Nanobody variants against Pneumocystis protein yippee-like

Target, protein yippee-like from Pneumocystis (possibly a single domain): MKEVSLKDFNSYFCICGEYSLSISTDLKNLPKRQYDNALIVNKTKHTFRITFIKQPEPLILERENGYEKRWMYTCRRCELWLAYELQGVETAKNYLYIISKALISEPFAIS

Starting nanobody, numbered sequentially along its chain: DVQLQASGGGSVQAGGSLRLSCVASQNIDSFFQMGWYRQVPGSQRERVALIRGDEKGYAGSVEGRFTISRDNAKNSIYLQMNNLKPEDSAVYYCRANDGDSYWGQGTQVTVSS

Predicted structure:
């Protein structure tokens, strides 16, 4: 396995401007979940660092043919929902789902 | 200068229903997400329901009893609360987030057994 240098990482921010994610790929290269266009991070394939906070209780989302439990992650500053997992603490967690349009690459307007 | 006004609270007996309303001072299409929270004195504020686009999410304690909805023409979100229980008694707050977070004034819900 080759070591990934820090300059190969891309940093992303909550729409509020708070630093949220560094990852060893460009987010546009990640596959999208068909249901909600969430970006799929395979934890075994990517090196990443997050600052957003996993919430202890899942939310129950309505779906056309049932429901979906999501363990949400919220921005450490504004508590916006940035990401989620579909598996609770009792199973191996291979995927992190990044909510569509919740992260930006440029945290502040250039004046 | 976003303002949210929550209303519709009151007193009901267990098993009853209430409908909360939250009116925004601007078009709610501009918010990334909106939702309802509640707080009992001495406890942390907890999430009750969330709406983001067409997605609606609920805390497990209210799923199946509460329904969040949105009316863009009226710049409002609602919380229909059915089969109310004494443990649902709290001050309810609406929230909107577009990168900044905005909170409404609370509305008291009291459910007696």
């Amino acid at each position: 396995m080759k070591e990934v240098s820090l300059k190969d990482f891309n940093s992303y921010f909550c729409i509020c401007g708070e630093y949220s994610l560094s990852i060893s790929t460009d987010l546009k290269n990640l596959p999208k979940r068909q249901y909600d266009n969430a970006l799929i991070v395979n934890k075994t394939k990517h090196t990443f660092r997050i600052t957003f906070i996993k919430q202890p209780e899942p939310l129950i989302l309505e779906r056309e043919n049932g429901y979906e439990k999501r363990w949400m992650y919220t921005c450490r500053r504004c508590e916006l929902w940035l990401a989620y997992e579909l598996q609770g603490v009792e199973t191996a967690k291979n995927y992190l789902y990044i909510i569509s349009k919740a992260l930006i690459s440029e945290p502040f307007a250039i004046s | 200068d976003v303002q949210l006004q929550a209303s519709g609270g009151g007193s009901v007996q267990a098993g009853g229903s209430l409908r909360l309303s939250c009116v925004a001072s601007q078009n709610i299409d501009s918010f990334f997400q909106m939702g309802w929270y509640r707080q009992v004195p001495g406890s942390q504020r907890e999430r009750v329901a969330l709406i983001r686009g067409d997605e609606k999410g609920y805390a497990g304690s209210v799923e199946g009893r509460f329904t969040i909805s949105r009316d863009n023409a009226k710049n409002s979100i609602y919380l229909q609360m059915n089969n109310l229980k004494p443990e649902d008694s709290a001050v309810y707050y609406c929230r909107a987030n577009d990168g900044d977070s905005y909170w409404g004034q609370g509305t008291q819900v009291t459910v007696s057994s």

All structures and binding outcomes here are predicted from models of the target–binder complex, and none is measured.

1. Gln33→Ser, Glu55→Met and Asp98→Glu in the binder are together predicted to destabilize the complex severely. In the starting design, Gln33 (CDR1) rests on target Leu80, Glu55 (CDR2) forms a salt bridge with target Arg70, and Asp98 (CDR3) grazes target Ile15. Methionine cannot keep the salt bridge, but the variant has no reliable pose to show which substitution matters. The starting design remains the current lead.

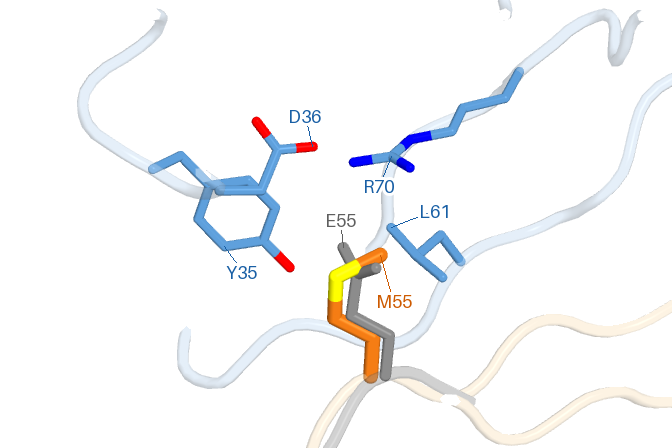
Glu55→Met beside target Tyr35, Asp36, Leu61 and Arg70, with the old side chain gray, the new one orange and target residues blue. Each close-up shows one of several predicted models, with close polar atoms joined by dashes; the discussion ignores those that don't recur across predictions.

2. With Arg52→Tyr and Gly57→Phe, both in CDR2, the variant is superior by the score. The old residues hardly reach the target. Tyr52 packs against target Leu80, Trp81 and Ile99 and hydrogen-bonds to the Trp81 backbone, while Phe57 meets target Leu59, Leu61, Arg70 and Trp81. The rings probably help by covering this largely hydrophobic surface, though their shares cannot be separated. Both carry forward in the current lead.

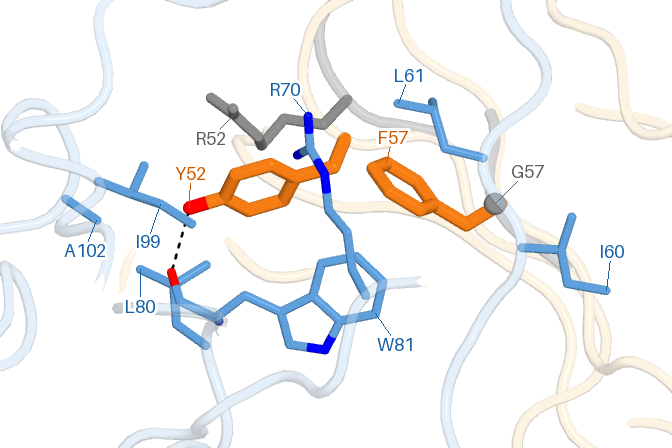
Arg52→Tyr and Gly57→Phe with target Ile60, Leu61, Arg70, Leu80, Trp81, Ile99 and Ala102.

3. Asn97→Asp in CDR3 is far inferior by the score. Asn97 lies against target Leu80 and hydrogen-bonds to the backbone of target Cys78. Aspartate has the same shape but lacks the amide donor and brings negative charge near target Glu79, which may explain why no dependable pose emerges.

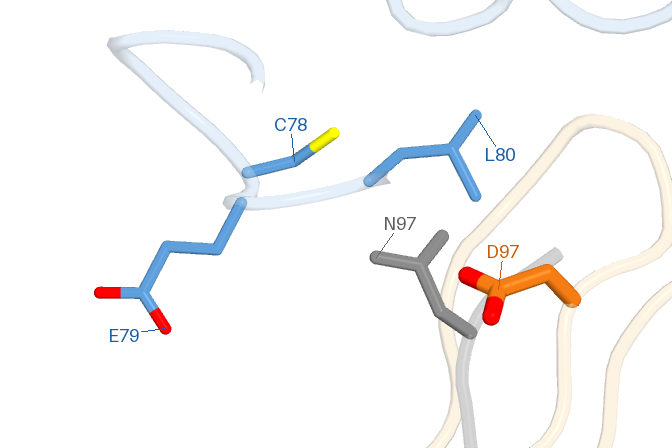
Asn97→Asp with target Cys78, Glu79 and Leu80.

4. Combining Tyr58→Asn with Ala59→Pro is predicted to destabilize the complex greatly. Binder Tyr58, in CDR2, pairs backbone to backbone with Ile60 on a target strand, while binder Ala59 only brushes target Leu59. Losing the ring or adding a rigid proline could disturb that pairing, but the variant cannot be placed with confidence.

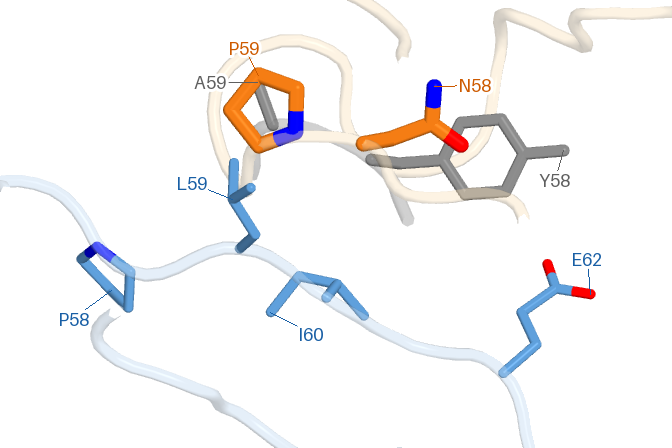
Tyr58→Asn and Ala59→Pro with target Pro58, Leu59, Ile60 and Glu62.

5. Gln33→Tyr, Lys56→Thr and Phe57→Gly make a variant that is much inferior by the score, with no reliable pose. Glycine gives up the packing of Phe57 on target Leu59, Leu61, Arg70 and Trp81. Tyrosine may also be too bulky where Gln33 hydrogen-bonds to the target Trp81 backbone. Binder Lys56 makes only light contact in the current lead.

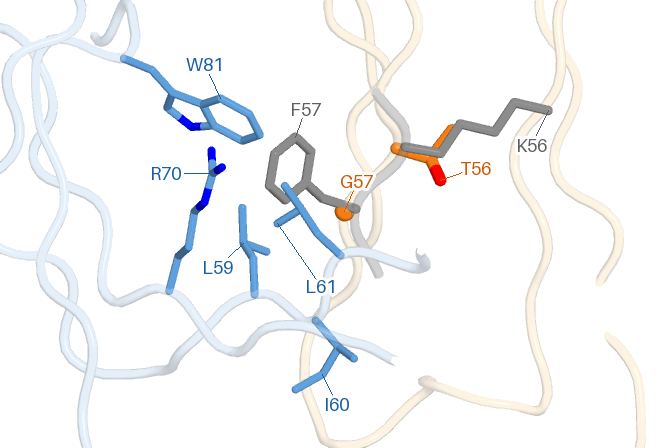
Phe57→Gly and Lys56→Thr with target Leu59, Ile60, Leu61, Arg70 and Trp81.

6. Tyr58→Glu alone brings a large predicted destabilization and leaves the pose uncertain. Although the hydrogen bond to target Ile60 uses the backbone, the side chain appears to matter too. The ring may support the pairing, and a carboxylate could additionally repel nearby target Glu62.

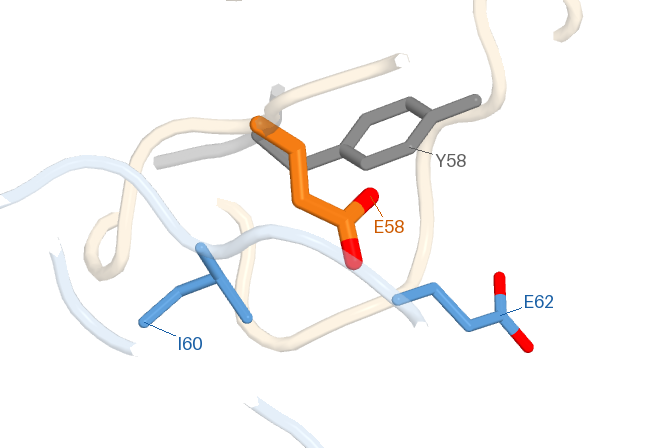
Tyr58→Glu with target Ile60 and Glu62.

7. Phe32→Leu in CDR1 is predicted to stabilize the complex. Phe32 contacts target Ile15 and Lys101, whereas leucine leaves Ile15, keeps Lys101 and adds Leu80 and Ala102. The smaller, more flexible side chain seems to settle better between the target's Leu80 loop and the helix carrying Lys101. Leu32 joins the current lead.

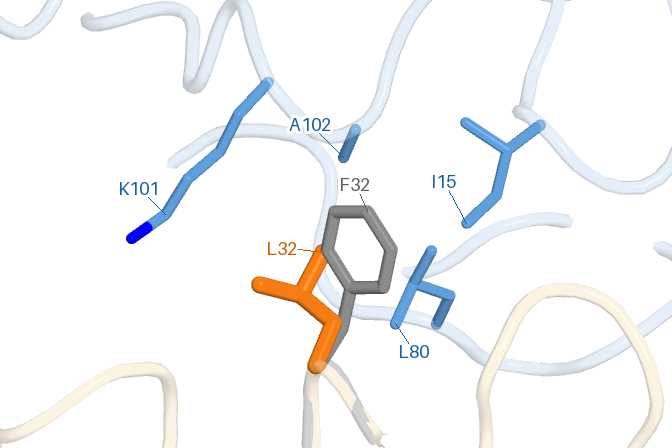
Phe32→Leu with target Ile15, Leu80, Lys101 and Ala102.

8. Asp100→Asn leaves the score essentially unchanged. Neither side chain at this CDR3 position holds a steady contact with the target, so removing the charge probably has little to act on. The current lead keeps Asp100.

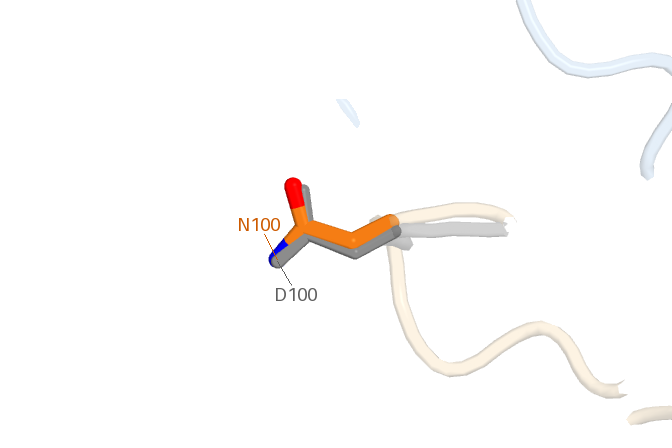
Asp100→Asn, with no target residue near enough to be drawn.

9. After Tyr58→Ile, the variant is inferior by the score, and by a wide margin. The backbone hydrogen bond to target Ile60 survives, but the packing of Tyr58 against target Glu62 disappears. This suggests that hydrophobicity alone cannot replace the long, flat ring.

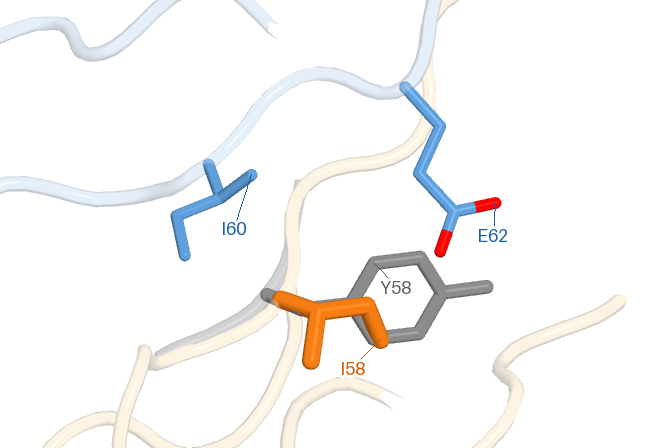
Tyr58→Ile with target Ile60 and Glu62.

10. Leu32→Ile, Phe57→Arg and Tyr58→Asp are jointly predicted to destabilize the complex strongly. Ile32 keeps only target Lys101, Arg57 finds no steady partner, and Asp58 loses the pairing with target Ile60. The binder shifts, and its Tyr37 and Arg47 form new hydrogen bonds to the backbone of target Cys78 and Glu79. These apparently cannot make up for the lost CDR2 contacts.

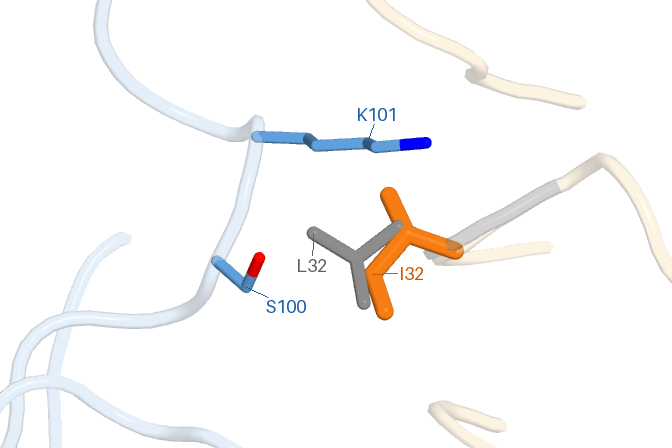
Leu32→Ile with target Ser100 and Lys101, the old binder laid onto the new pose.

11. Tyr52→Glu with Glu55→Asn scores about level with the current lead and is not kept. Glu52 still touches target Trp81 and Lys101 but loses Ile99 and the backbone hydrogen bond. Asn55 stays on target Leu61, giving up the bonds to Tyr35 and Arg70 but also removing a like charge beside Asp36. That relief, or attraction between Glu52 and target Lys101, may offset the losses.

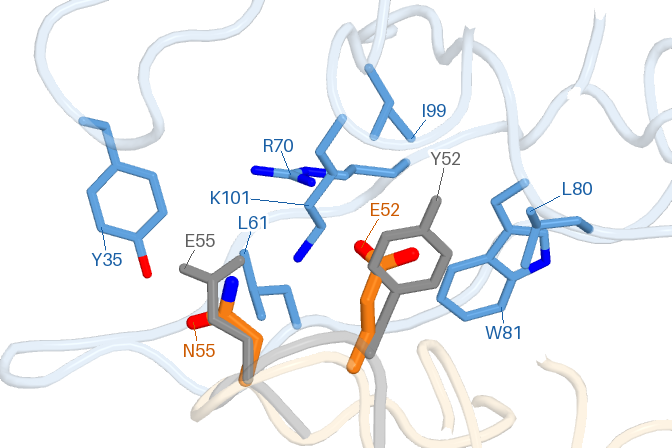
Tyr52→Glu and Glu55→Asn with target Tyr35, Leu61, Arg70, Leu80, Trp81, Ile99 and Lys101.

12. Leu32→Met makes no appreciable difference to predicted stability. Methionine reaches the same target residues, Leu80, Lys101 and Ala102, so another flexible nonpolar chain of similar size seems to serve equally well. Leu32 stays.

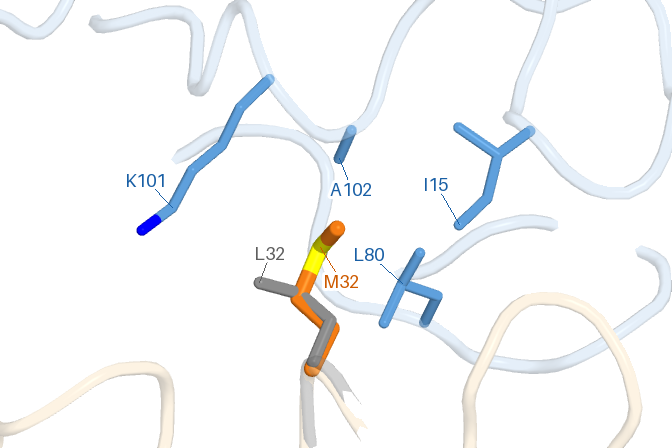
Leu32→Met with target Ile15, Leu80, Lys101 and Ala102.

13. The variant carrying Leu32→Phe and Asn97→Gln is inferior by the score. Phe32 trades target Leu80 for Ile15, while Gln97 preserves the contacts with target Cys78 and Leu80. Elsewhere, binder Tyr52 loses its hydrogen bond to target Trp81, and binder Glu55 its salt bridge. Undoing the substitution from variant 7 could explain the decline, so the effect of glutamine is unclear.

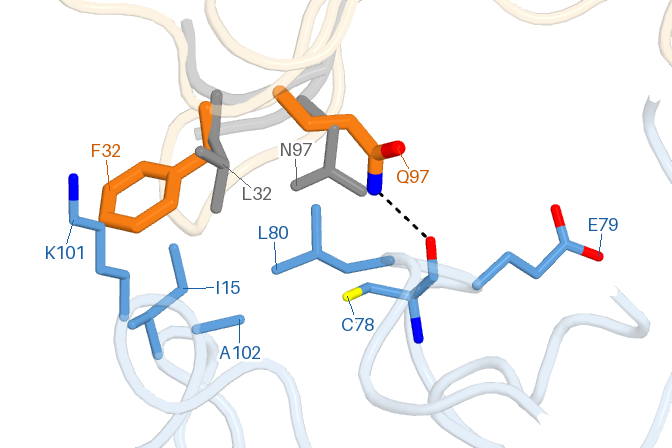
Leu32→Phe and Asn97→Gln with target Ile15, Cys78, Glu79, Leu80, Lys101 and Ala102.

14. Tyr52→Gln and Phe57→Trp produce a large predicted destabilization. Gln52 keeps the hydrogen bond to target Trp81 but leaves Ile99 and Lys101. Trp57 retains target Leu59 and Trp81 while losing Leu61 and Arg70. The pose shifts and binder Gln33 loses its own bond to target Trp81, perhaps because the indole is too large for the space phenylalanine fills.

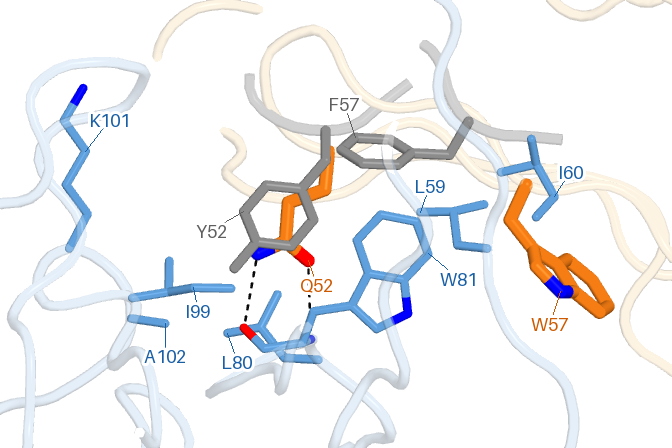
Tyr52→Gln and Phe57→Trp with target Leu59, Ile60, Leu80, Trp81, Ile99, Lys101 and Ala102.

15. Leu32→Val, Tyr52→Leu and Phe57→Tyr together are far inferior by the score. Val32 touches target Ile15 and Leu80 but no longer the helix, and Leu52 merely grazes target Ile99, losing Trp81. Tyr57 keeps most of the phenylalanine packing and hydrogen-bonds to target Arg70. The losses at binder positions 32 and 52 are the likelier cause, though neither is isolated.

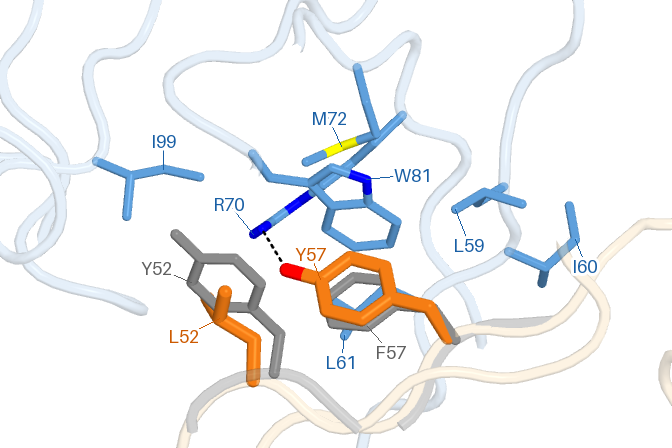
Phe57→Tyr and Tyr52→Leu with target Leu59, Ile60, Leu61, Arg70, Met72, Trp81 and Ile99.

16. With Leu32→Gln, Glu55→Arg and Asp98→His, predicted stability is about the same, and the current lead stands. Gln32 and His98 only skim target Ile15 and Leu80. Arg55 packs on target Asp36 and Leu61 but sits near the like charge of Arg70. With an acid and a base both close by, either charge at binder position 55 may be a compromise. The contacts do not explain why losing the Leu32 packing is tolerated.

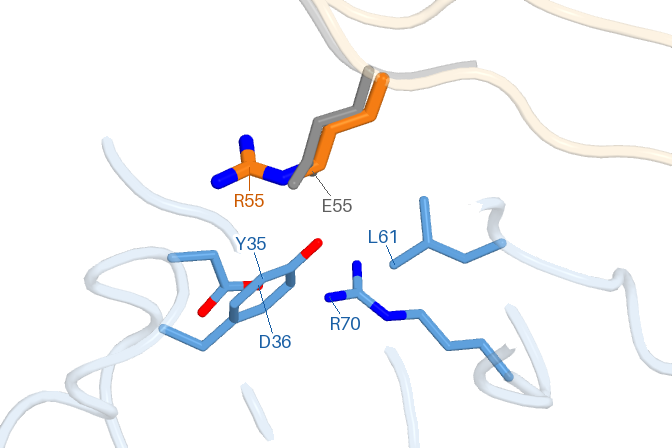
Glu55→Arg with target Tyr35, Asp36, Leu61 and Arg70.

17. Asp98→Ser is neutral by the score and is not adopted. Both residues make only glancing contact with target Ile15, consistent with a position at the rim of the interface.

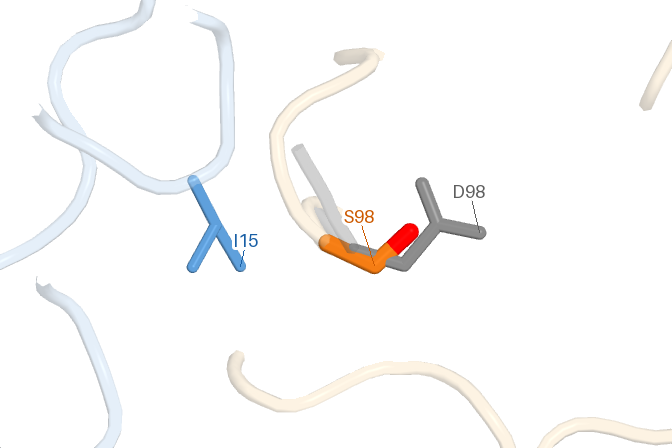
Asp98→Ser with target Ile15.

18. Leu50→Met, Asp98→Arg and Asp100→Asn are predicted to stabilize the complex. In CDR2, Leu50 packs on target Leu59 and Met72, whereas Met50 lies against Trp81, which binder Gln33 now packs on too. Arg98 still only grazes target Ile15, and Asn100 has no steady contact. Methionine's fit against the indole is a plausible cause, but so is a less negative CDR3 near target Glu79. All three enter the current lead.

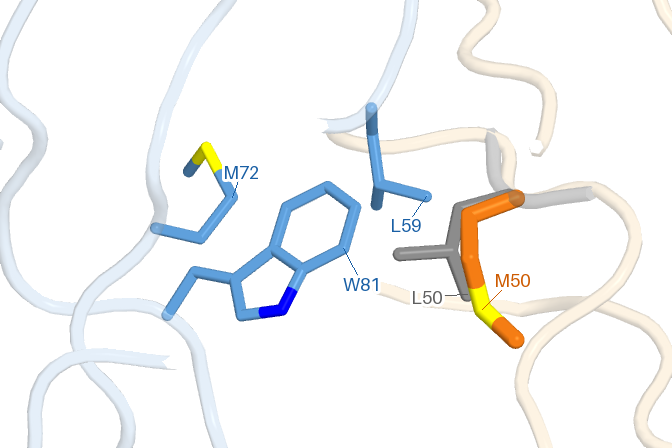
Leu50→Met with target Leu59, Met72 and Trp81.

19. Tyr58→Leu, Gly99→Pro and Ser101→Gln give a variant that is inferior by the score. Leu58 keeps the pairing with target Ile60 and touches Glu62. In CDR3, Pro99 packs on target Ile15 and Cys16, and Gln101 hydrogen-bonds to the target Cys78 backbone, where the old residues barely reach. However, binder Leu32 loses target Ala102 and binder Tyr52 loses target Leu80. Removing the Tyr58 ring or stiffening CDR3 may outweigh the added contacts.

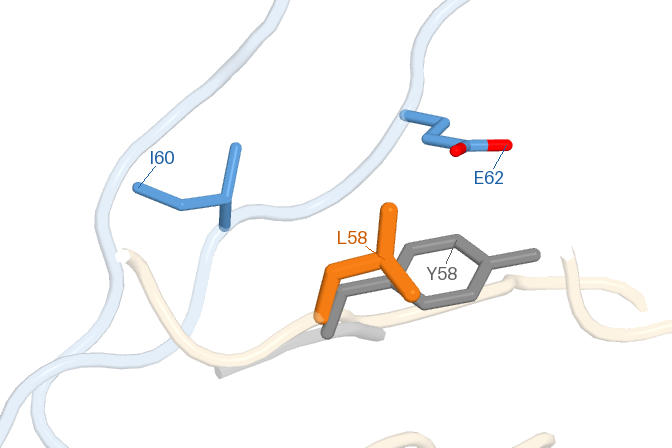
Tyr58→Leu with target Ile60 and Glu62.

The best design overall is variant 18, which is far superior to the start by the score and has a confidently predicted interface. It carries Phe32→Leu, Leu50→Met, Arg52→Tyr, Gly57→Phe, Asp98→Arg and Asp100→Asn.

Its sequence: DVQLQASGGGSVQAGGSLRLSCVASQNIDSFLQMGWYRQVPGSQRERVAMIYGDEKFYAGSVEGRFTISRDNAKNSIYLQMNNLKPEDSAVYYCRANRGNSYWGQGTQVTVSS

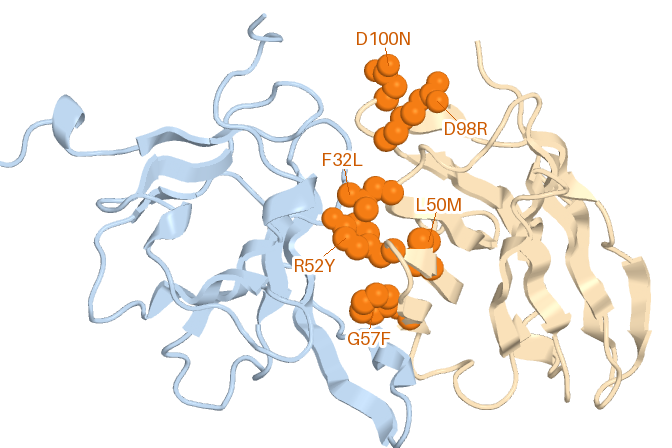
The whole final complex, with the target pale blue, the binder pale orange and side chains that differ from the start as orange spheres.

The predictions favor a binder that covers the hydrophobic surface around target Leu80 and Trp81 and the neighboring strand residues Leu59 and Leu61. Binder Phe57 and Tyr52 supply rings here, supported by Met50 and Gln33, and both Tyr52 and Gln33 hydrogen-bond to the target Trp81 backbone. Binder position 32 does best with leucine or methionine against target Leu80, Lys101 and Ala102.

The models also favor polar anchors on either side. Binder Lys56 and Tyr58 pair through their backbones with target Glu62 and Ile60, and every variant that replaces Tyr58 is inferior. In CDR3, Asn97 and Arg95 hydrogen-bond to the target Cys78 backbone, and Arg95 forms a salt bridge with target Glu79. Binder positions 55, 98 and 100 appear more tolerant.

The clearest changes to avoid, by prediction, are aspartate at binder position 97 and loss of the ring at 58. Replacing Phe57, or putting isoleucine or valine at 32, also looks unfavorable, though those substitutions appear only alongside others.